Engineer: The target is the BppU N-terminal domain-containing protein from Veillonella: MAKKGKSHAAEYDFTLDQGSDYRFQLEIYNSDDTPKDITKNTYVCKIRRDAEDEEVLTEAVATIISNNIVEFHFRDEDTGNIDTDGLNYQELTEATYDILQITPDGEVTRLVNGFCSVSPGISYH

The starting nanobody is: QVQLQESGGGLVQAGGSLRLSCAASGSKVSNNTMTWYRQAPGKQREWVATMSTLGNLYYASSVEGRFTLSRDNAKNTVYLQMNSLKPEDTAVYYCNLLRRITNYWGQGTQVTVSS

A model of the two together, with the target as the first chain:
């Protein structure tokens, strides 16, 4: 379960099916549990094989859909391009991710981090 | 040592065009989120446009349709093409590179749009 508007990053794990769309939303609140106005912020969600890697496996499209809700969409064309090291379709590739909030002044807060398991797609070539 | 160098600012009449450049060193533009911000005197810095590592483009509503973000990976440079410029676009424009959780900023380039 993702944390809401707290001072420490929430931990949340999920599975991403290669070649499929995946969407999820975050509702963001102030520390007093009131909805936070996020409409001027930027959100970034990148998946990496390891947290220390510079290379990004893929990235979600982030869309602010209301004053306190942001949607992350991993598009099927982007998930299809993830390198799973030739693993068969029944093996999962473990990766890491985080969600960053960036204010107009450039302040970065990590809201969520965790593991993302990538399920390889079946290729018909 | 990530470094960003903006160029291309200047004085232009309303309706004119400018192309800003941001040349990066010490990290690849293709591996990082690249963002343009701007700040007019006495105002808060505001977001203008972002290019994701995958090349997805996002624009502030005030500039959408008029500004175009692109990159040249071989030159390690991002560009902001600004068309149909308005006096309210007058600001210092800053290039930003987000590497993991660290922002790197250029020194900014002045854009002045006269009426």
């Amino acid at each position: 379960m993702a944390k809401k508007g707290k001072s420490h990053a929430a931990e949340y794990d999920f599975t991403l099916d290669q070649g499929s769309d995946y969407r999820f939303q975050l509702e963001i609140y102030n520390s007093d549990d009131t909805p936070k106005d996020i409409t001027k912020n930027t959100y970034v969600c990148k998946i990496r094989r390891d947290a220390e890697d510079e290379e990004v496996l893929t990235e979600a499209v982030a869309t602010i859909i209301s004053n306190n809700i942001v949607e992350f969409h991993f598009r099927d064309e982007d998930t299809g391009n993830i390198d799973t090291d030739g693993l068969n379709y029944q093996e999962l590739t473990e990766a890491t991710y985080d969600i960053l909030q960036i204010t107009p002044d450039g302040e970065v807060t990590r809201l969520v981090n965790g593991f993302c398991s990538v399920s390889p797609g079946i290729s018909y070539h | 040592q990530v470094q960003l160098q903006e160029s291309g600012g200047g004085l232009v009449q309303a309706g004119g065009s400018l192309r800003l450049s941001c040349a990066a060193s010490g990290s690849k533009v293709s591996n990082n989120t690249m963002t343009w911000y701007r700040q007019a005197p006495g105002k808060q810095r505001e977001w203008v446009a972002t290019m994701s590592t995958l090349g997805n483009l996002y624009y502030a509503s005030s500039v959408e349709g008029r500004f175009t973000l692109s990159r040249d990976n071989a030159k390690n440079t991002v560009y902001l093409q600004m068309n149909s410029l308005k006096p309210e676009d007058t600001a210092v424009y800053y290039c930003n590179l987000l590497r993991r959780i660290t922002n790197y900023w250029g020194q900014g380039t002045q854009v002045t749009v006269s009426s």

Analyst: All structures and binding effects here are model predictions, so experiments might show something different.

Engineer: Numbering each chain sequentially, is the nanobody improved by T to Y at position 53 in CDR2, plus I to V at position 101 in CDR3?

Analyst: No, it's predicted to be a big step backward. Binder T53 hydrogen-bonds to target E59, and binder I101 packs against target L100. The variant has no reliable pose, and either swap could be responsible.

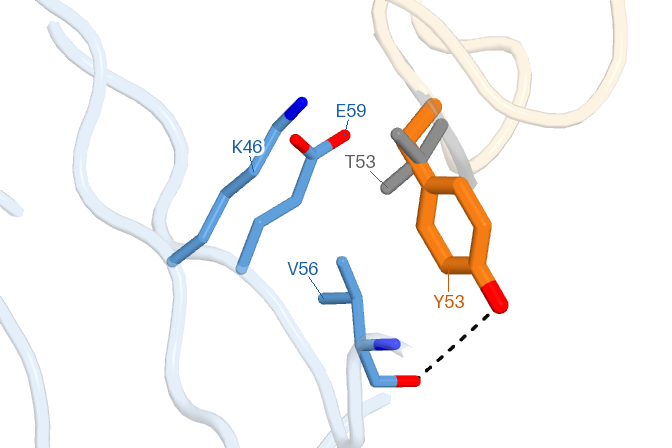
T to Y at position 53 near target K46, V56 and E59, with the old side chain gray, the new one orange and target residues blue. Each close-up shows one of several predicted models, with close polar atoms joined by dashes; some don't hold up in repeat predictions, and the text doesn't count them.

Engineer: Should I expect a boost from N to E at position 32 in CDR1, with R to Y at position 100 in CDR3?

Analyst: No, expect a steep decline. Binder N32 only grazes target K46, while binder R100 hydrogen-bonds to the backbone of target A51. No convincing complex emerges, so the swaps can't be judged separately.

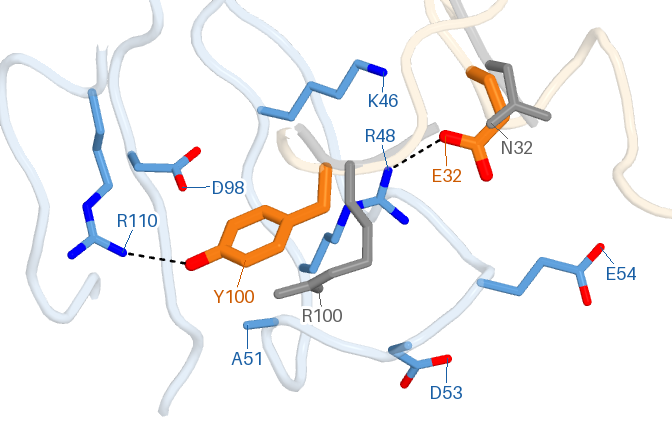
N to E at position 32 and R to Y at position 100, near target K46, A51 and E54.

Engineer: With I to F at position 101, which way would binding move?

Analyst: Downward, most likely. The ring keeps isoleucine's contact with target L100 and also reaches target R110. That extra packing doesn't explain the decline.

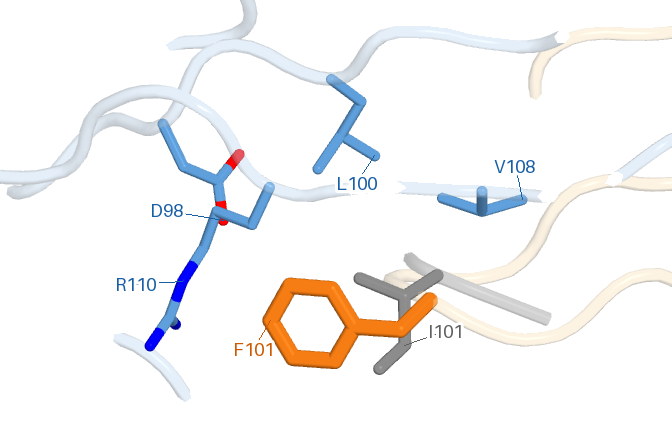
I to F at position 101, near target L100 and R110.

Engineer: Is S to H at position 27 in CDR1 an improvement?

Analyst: No, it's a predicted step backward. Serine brushes target E54, whereas histidine packs against it and forms a hydrogen bond. The nanobody's framework gains contacts too, but its I101 loses target L100, perhaps offsetting those gains.

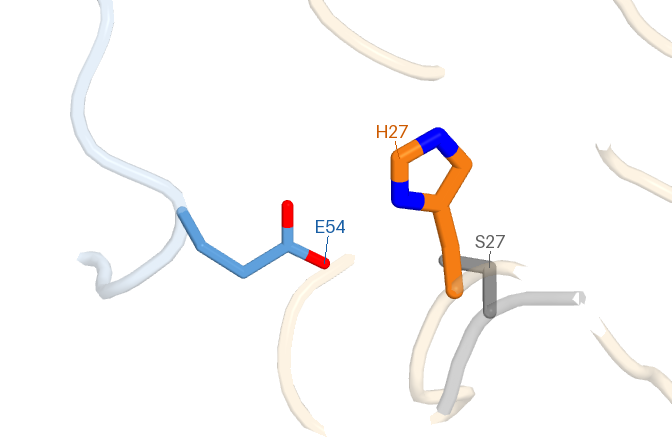
S to H at position 27, beside target E54.

Engineer: Should T to S at position 33 in CDR1 boost binding?

Analyst: No, expect a sharp drop. Threonine hydrogen-bonds to target K46, and with serine the design has no dependable pose. Both carry a hydroxyl, so threonine's methyl may help position it.

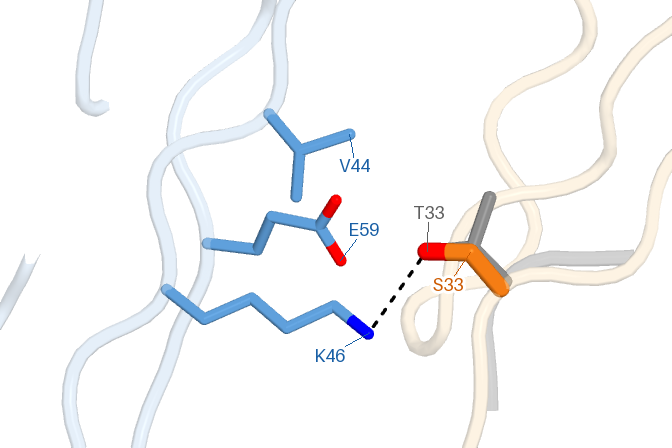
T to S at position 33, near target V44, K46 and E59.

Engineer: Where would binding go with L to K at position 54 and Y to W at position 58, both in CDR2?

Analyst: Far downward, most likely. The leucine rests against target E59 and D78, and the tyrosine against target V61. Lysine might seem suited to those acids, but the double swap leaves the binding arrangement uncertain.

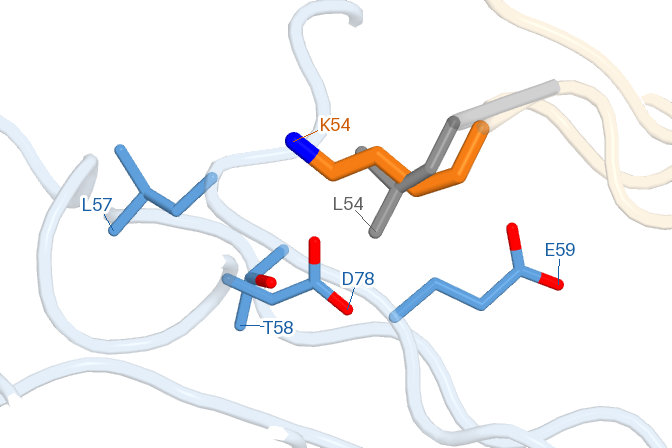
L to K at position 54, near target E59 and D78.

Engineer: Does R to V at position 99 in CDR3 improve the design?

Analyst: No, predicted binding falls. Arginine forms a salt bridge with target E54, while valine makes no lasting target contact. It is uncharged and probably too short to reach.

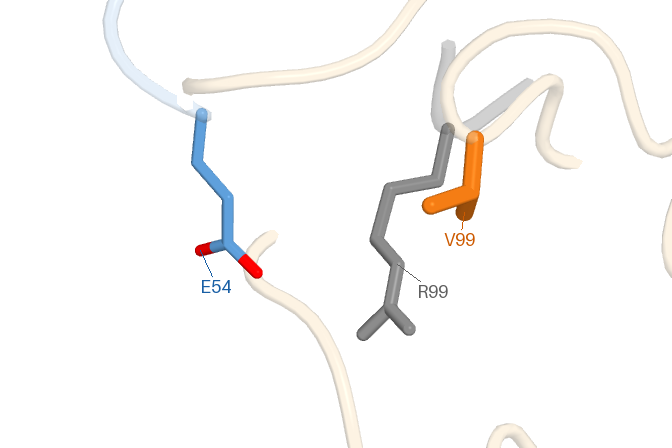
R to V at position 99, beside target E54.

Engineer: Should I expect a boost from L to Y at position 98 and R to K at position 99, both in CDR3?

Analyst: No, expect a large decline. Binder L98 packs against target I102, and binder R99 pairs with target E54. Although lysine keeps the charge, no trustworthy pose results. Tyrosine might crowd the interface, but its effect isn't isolated.

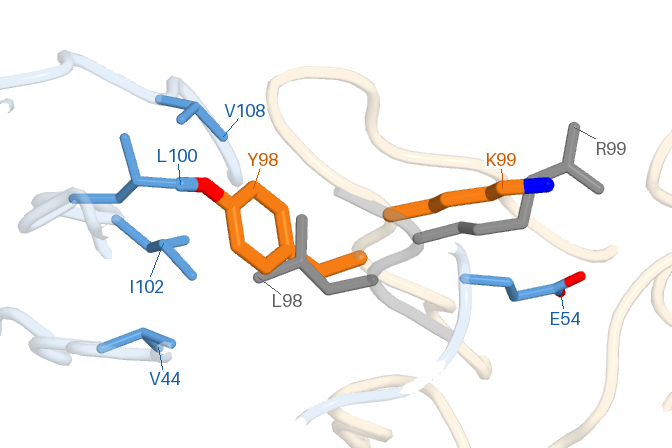
L to Y at position 98 and R to K at position 99, near target I102 and E54.

Engineer: Which way would T to D at position 33 move binding?

Analyst: Upward, most likely, making this the best design so far. The hydrogen bond to target K46 becomes a salt bridge, apparently outweighing the like charge of nearby target E59. In the binder's framework, Y37 shifts from target P104 to D105 and G106, and R45 hydrogen-bonds to the backbone of target D105.

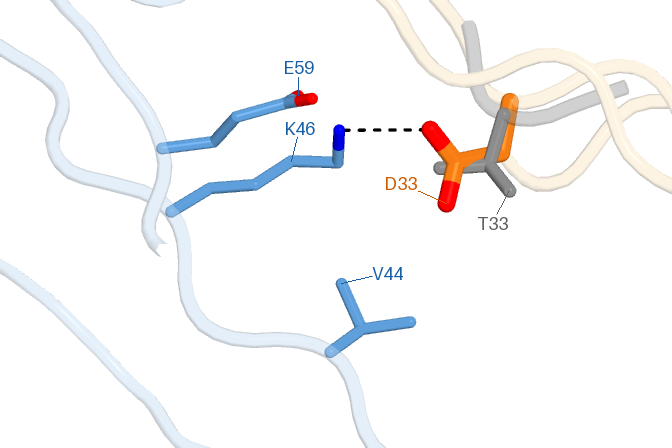
T to D at position 33, near target K46 and E59.

Engineer: Keeping D33, do R to L at position 99 and R to F at position 100 improve things?

Analyst: Yes, a predicted improvement, and both carry forward. Binder R99 by now hardly reaches target E54, whereas leucine packs against it. Binder R100 contacts target A51 and E52; phenylalanine gives up the hydrogen bond to A51 but lies against target R48, E52, D53 and E54. Charged side chains have carbon stems, which may favor this packing, though the swaps share the credit.

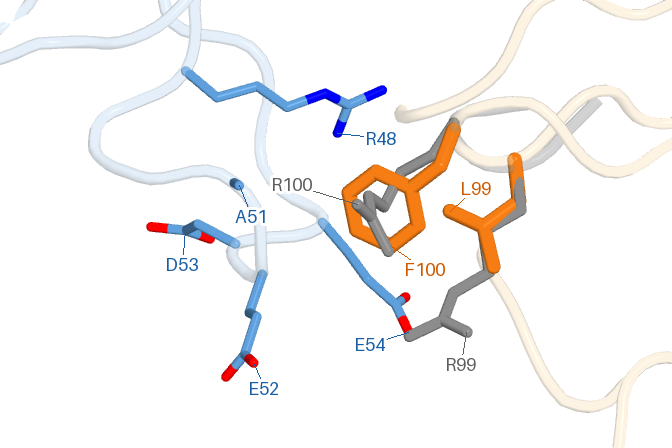
R to L at position 99 and R to F at position 100, near target R48 and E52 to E54.

Engineer: Should F to Y at position 100 give a boost?

Analyst: No, expect a steep decline. Tyrosine hydrogen-bonds to target R110 but loses phenylalanine's packing, and framework contacts with target P104 to G106 are partly lost. The added hydroxyl seems to favor a different placement of the ring.

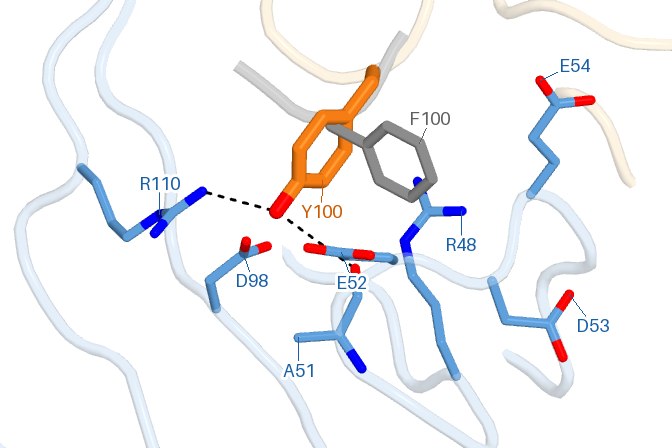
F to Y at position 100, near target R48, E52 to E54 and R110.

Engineer: If the best design so far acquires D to R at position 33, where does binding go?

Analyst: Sharply downward, most likely. Arginine packs against target V44 and pairs with target E59, but the salt bridge to target K46 goes, as do several CDR2 hydrogen bonds. A long, positive side chain probably sits poorly beside that lysine.

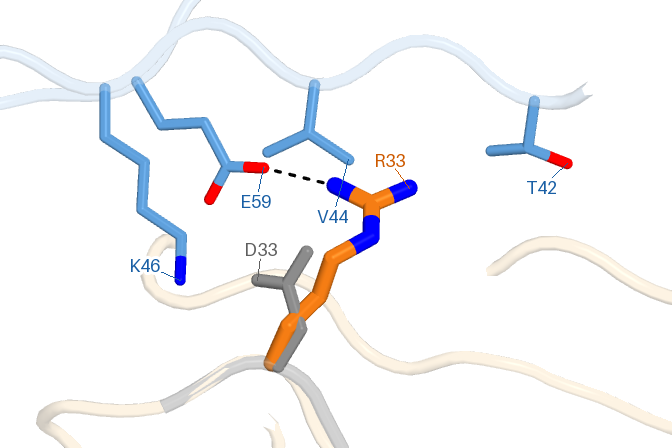
D to R at position 33, near target V44, K46 and E59.

Engineer: Is L to N at position 99 an improvement?

Analyst: No, it's a predicted setback. Leucine packs against target E54, while the more polar asparagine scarcely meets it. Holding that contact seems to matter.

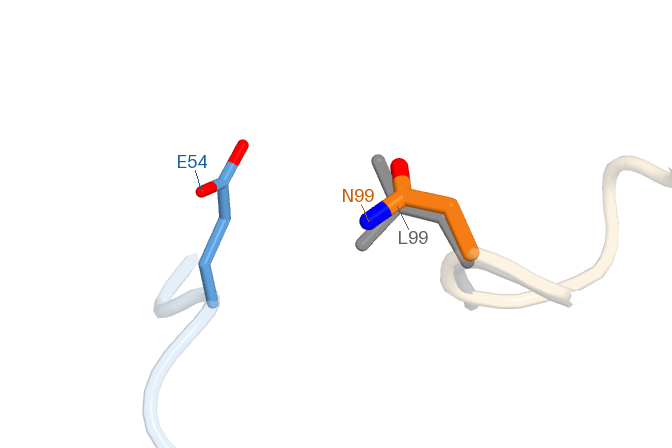
L to N at position 99, beside target E54.

Engineer: Should I expect gains from D to S at position 33 with F to G at position 100?

Analyst: No, expect a large loss. Serine replaces the salt bridge to target K46 with a hydrogen bond. Glycine loses the ring's broad packing and only skims target R48 and L100. Both changes could contribute.

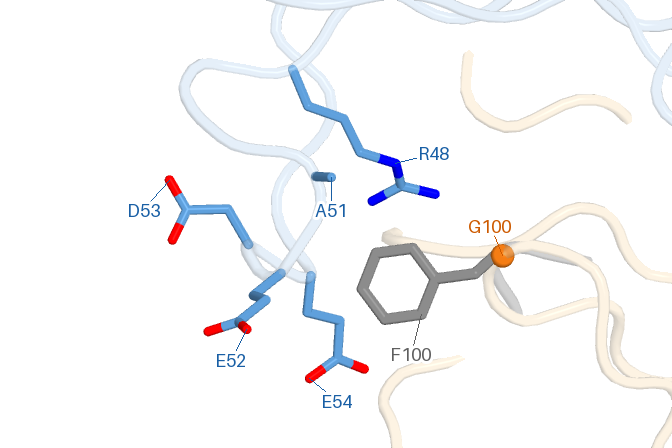
F to G at position 100, near target R48 and E52 to E54.

Engineer: Which way would Y to F at position 58 move binding?

Analyst: Far downward, most likely. Phenylalanine packs against target V61, which tyrosine now only grazes. However, binder R45 and T53 lose hydrogen bonds to target D105 and E59, respectively. Removing the hydroxyl may shift the whole pose.

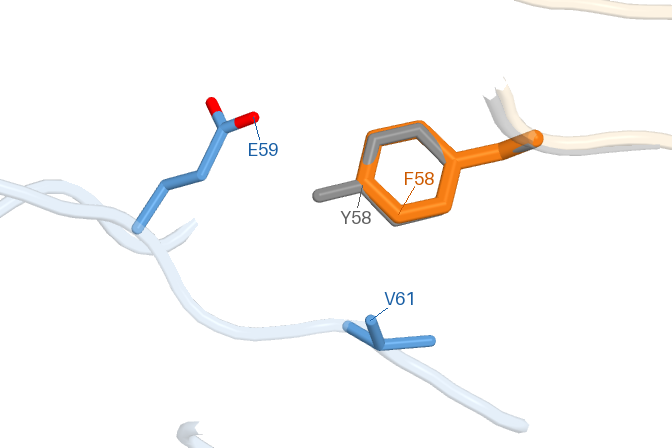
Y to F at position 58 near target E59 and V61, with the old binder laid onto the new pose.

Engineer: Is I to E at position 101 an improvement?

Analyst: No, it's predicted to be on par, so isoleucine stays. Here isoleucine packs against target L100 and R110. Glutamate loses the former but adds a salt bridge to the latter, apparently an even trade.

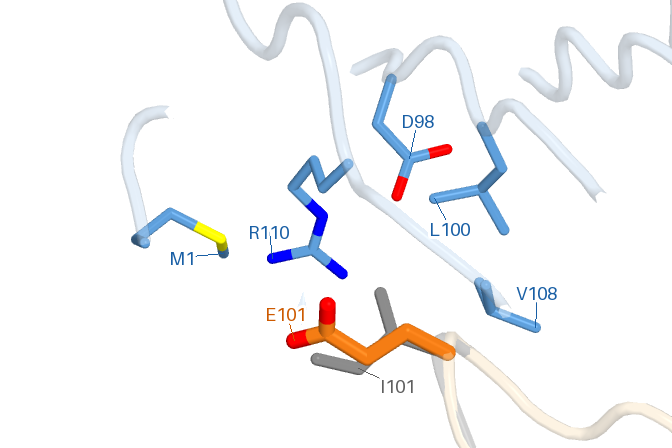
I to E at position 101, near target L100 and R110.

Engineer: Should L to D at position 98 boost binding?

Analyst: No, expect a severe decline, with no credible pose. Leucine sits lightly against target L100, I102 and V108. That hydrophobic patch offers no charge partner, so burying aspartate is probably costly.

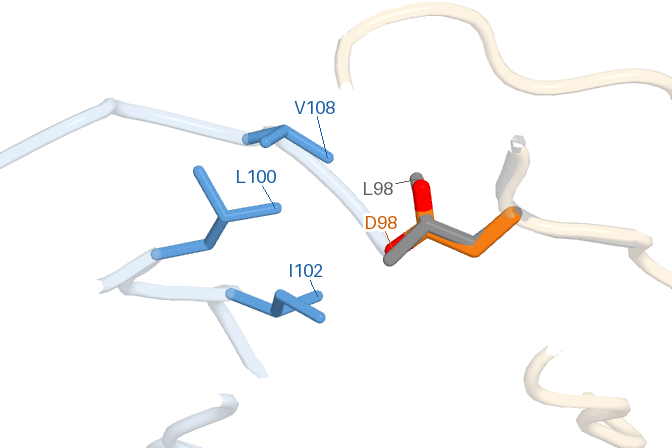
L to D at position 98 near target L100, I102 and V108, with the variant laid onto the earlier design's pose.

Engineer: With D to T at position 33, which way does binding move?

Analyst: Upward, most likely, and the swap is kept. Restoring threonine trades the salt bridge to target K46 for a hydrogen bond and removes the negative charge near target E59. CDR2's hydrogen bonds rearrange, and binder L98 packs against target I102. Aspartate was favored earlier, so the preference appears to depend on the swaps at 99 and 100.

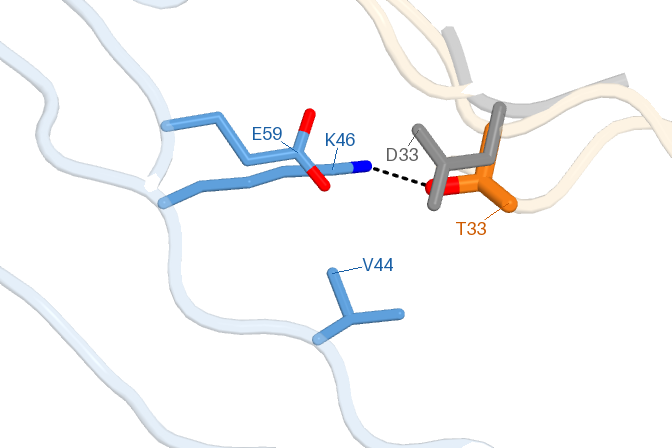
D to T at position 33, near target K46 and E59.

Engineer: Which design is best overall?

Analyst: This one, with a confidently modelled interface and far better predicted binding than the start: QVQLQESGGGLVQAGGSLRLSCAASGSKVSNNTMTWYRQAPGKQREWVATMSTLGNLYYASSVEGRFTLSRDNAKNTVYLQMNSLKPEDTAVYYCNLLLFITNYWGQGTQVTVSS

Its only net swaps are R to L at position 99 and R to F at position 100.

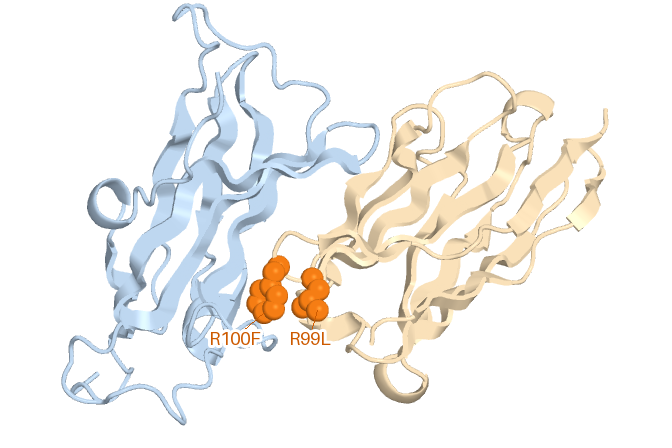
The final complex, target pale blue and binder pale orange, with side chains that differ from the start as orange spheres.

Engineer: What does this target want from a binder?

Analyst: The predictions favor hydrophobic side chains in CDR3: L98 against target I102 and V108, L99 against target E54, and F100 across target R48 and E52 to E54. Binder position 101 accepts isoleucine against target L100 or glutamate paired with target R110.

With that loop, they favor binder T33 hydrogen-bonding to target K46. They also retain binder T53 and L54 at target E59, the hydroxyl of binder Y58, and framework Y37, R45 and W47 along target P104 to G106.

In the binder, they argue against serine or arginine at 33, histidine at 27, phenylalanine at 58 or 101, aspartate at 98, valine or asparagine at 99, and tyrosine at 100. An added contact often comes with lower predicted binding, so judge each swap by what the whole interface keeps.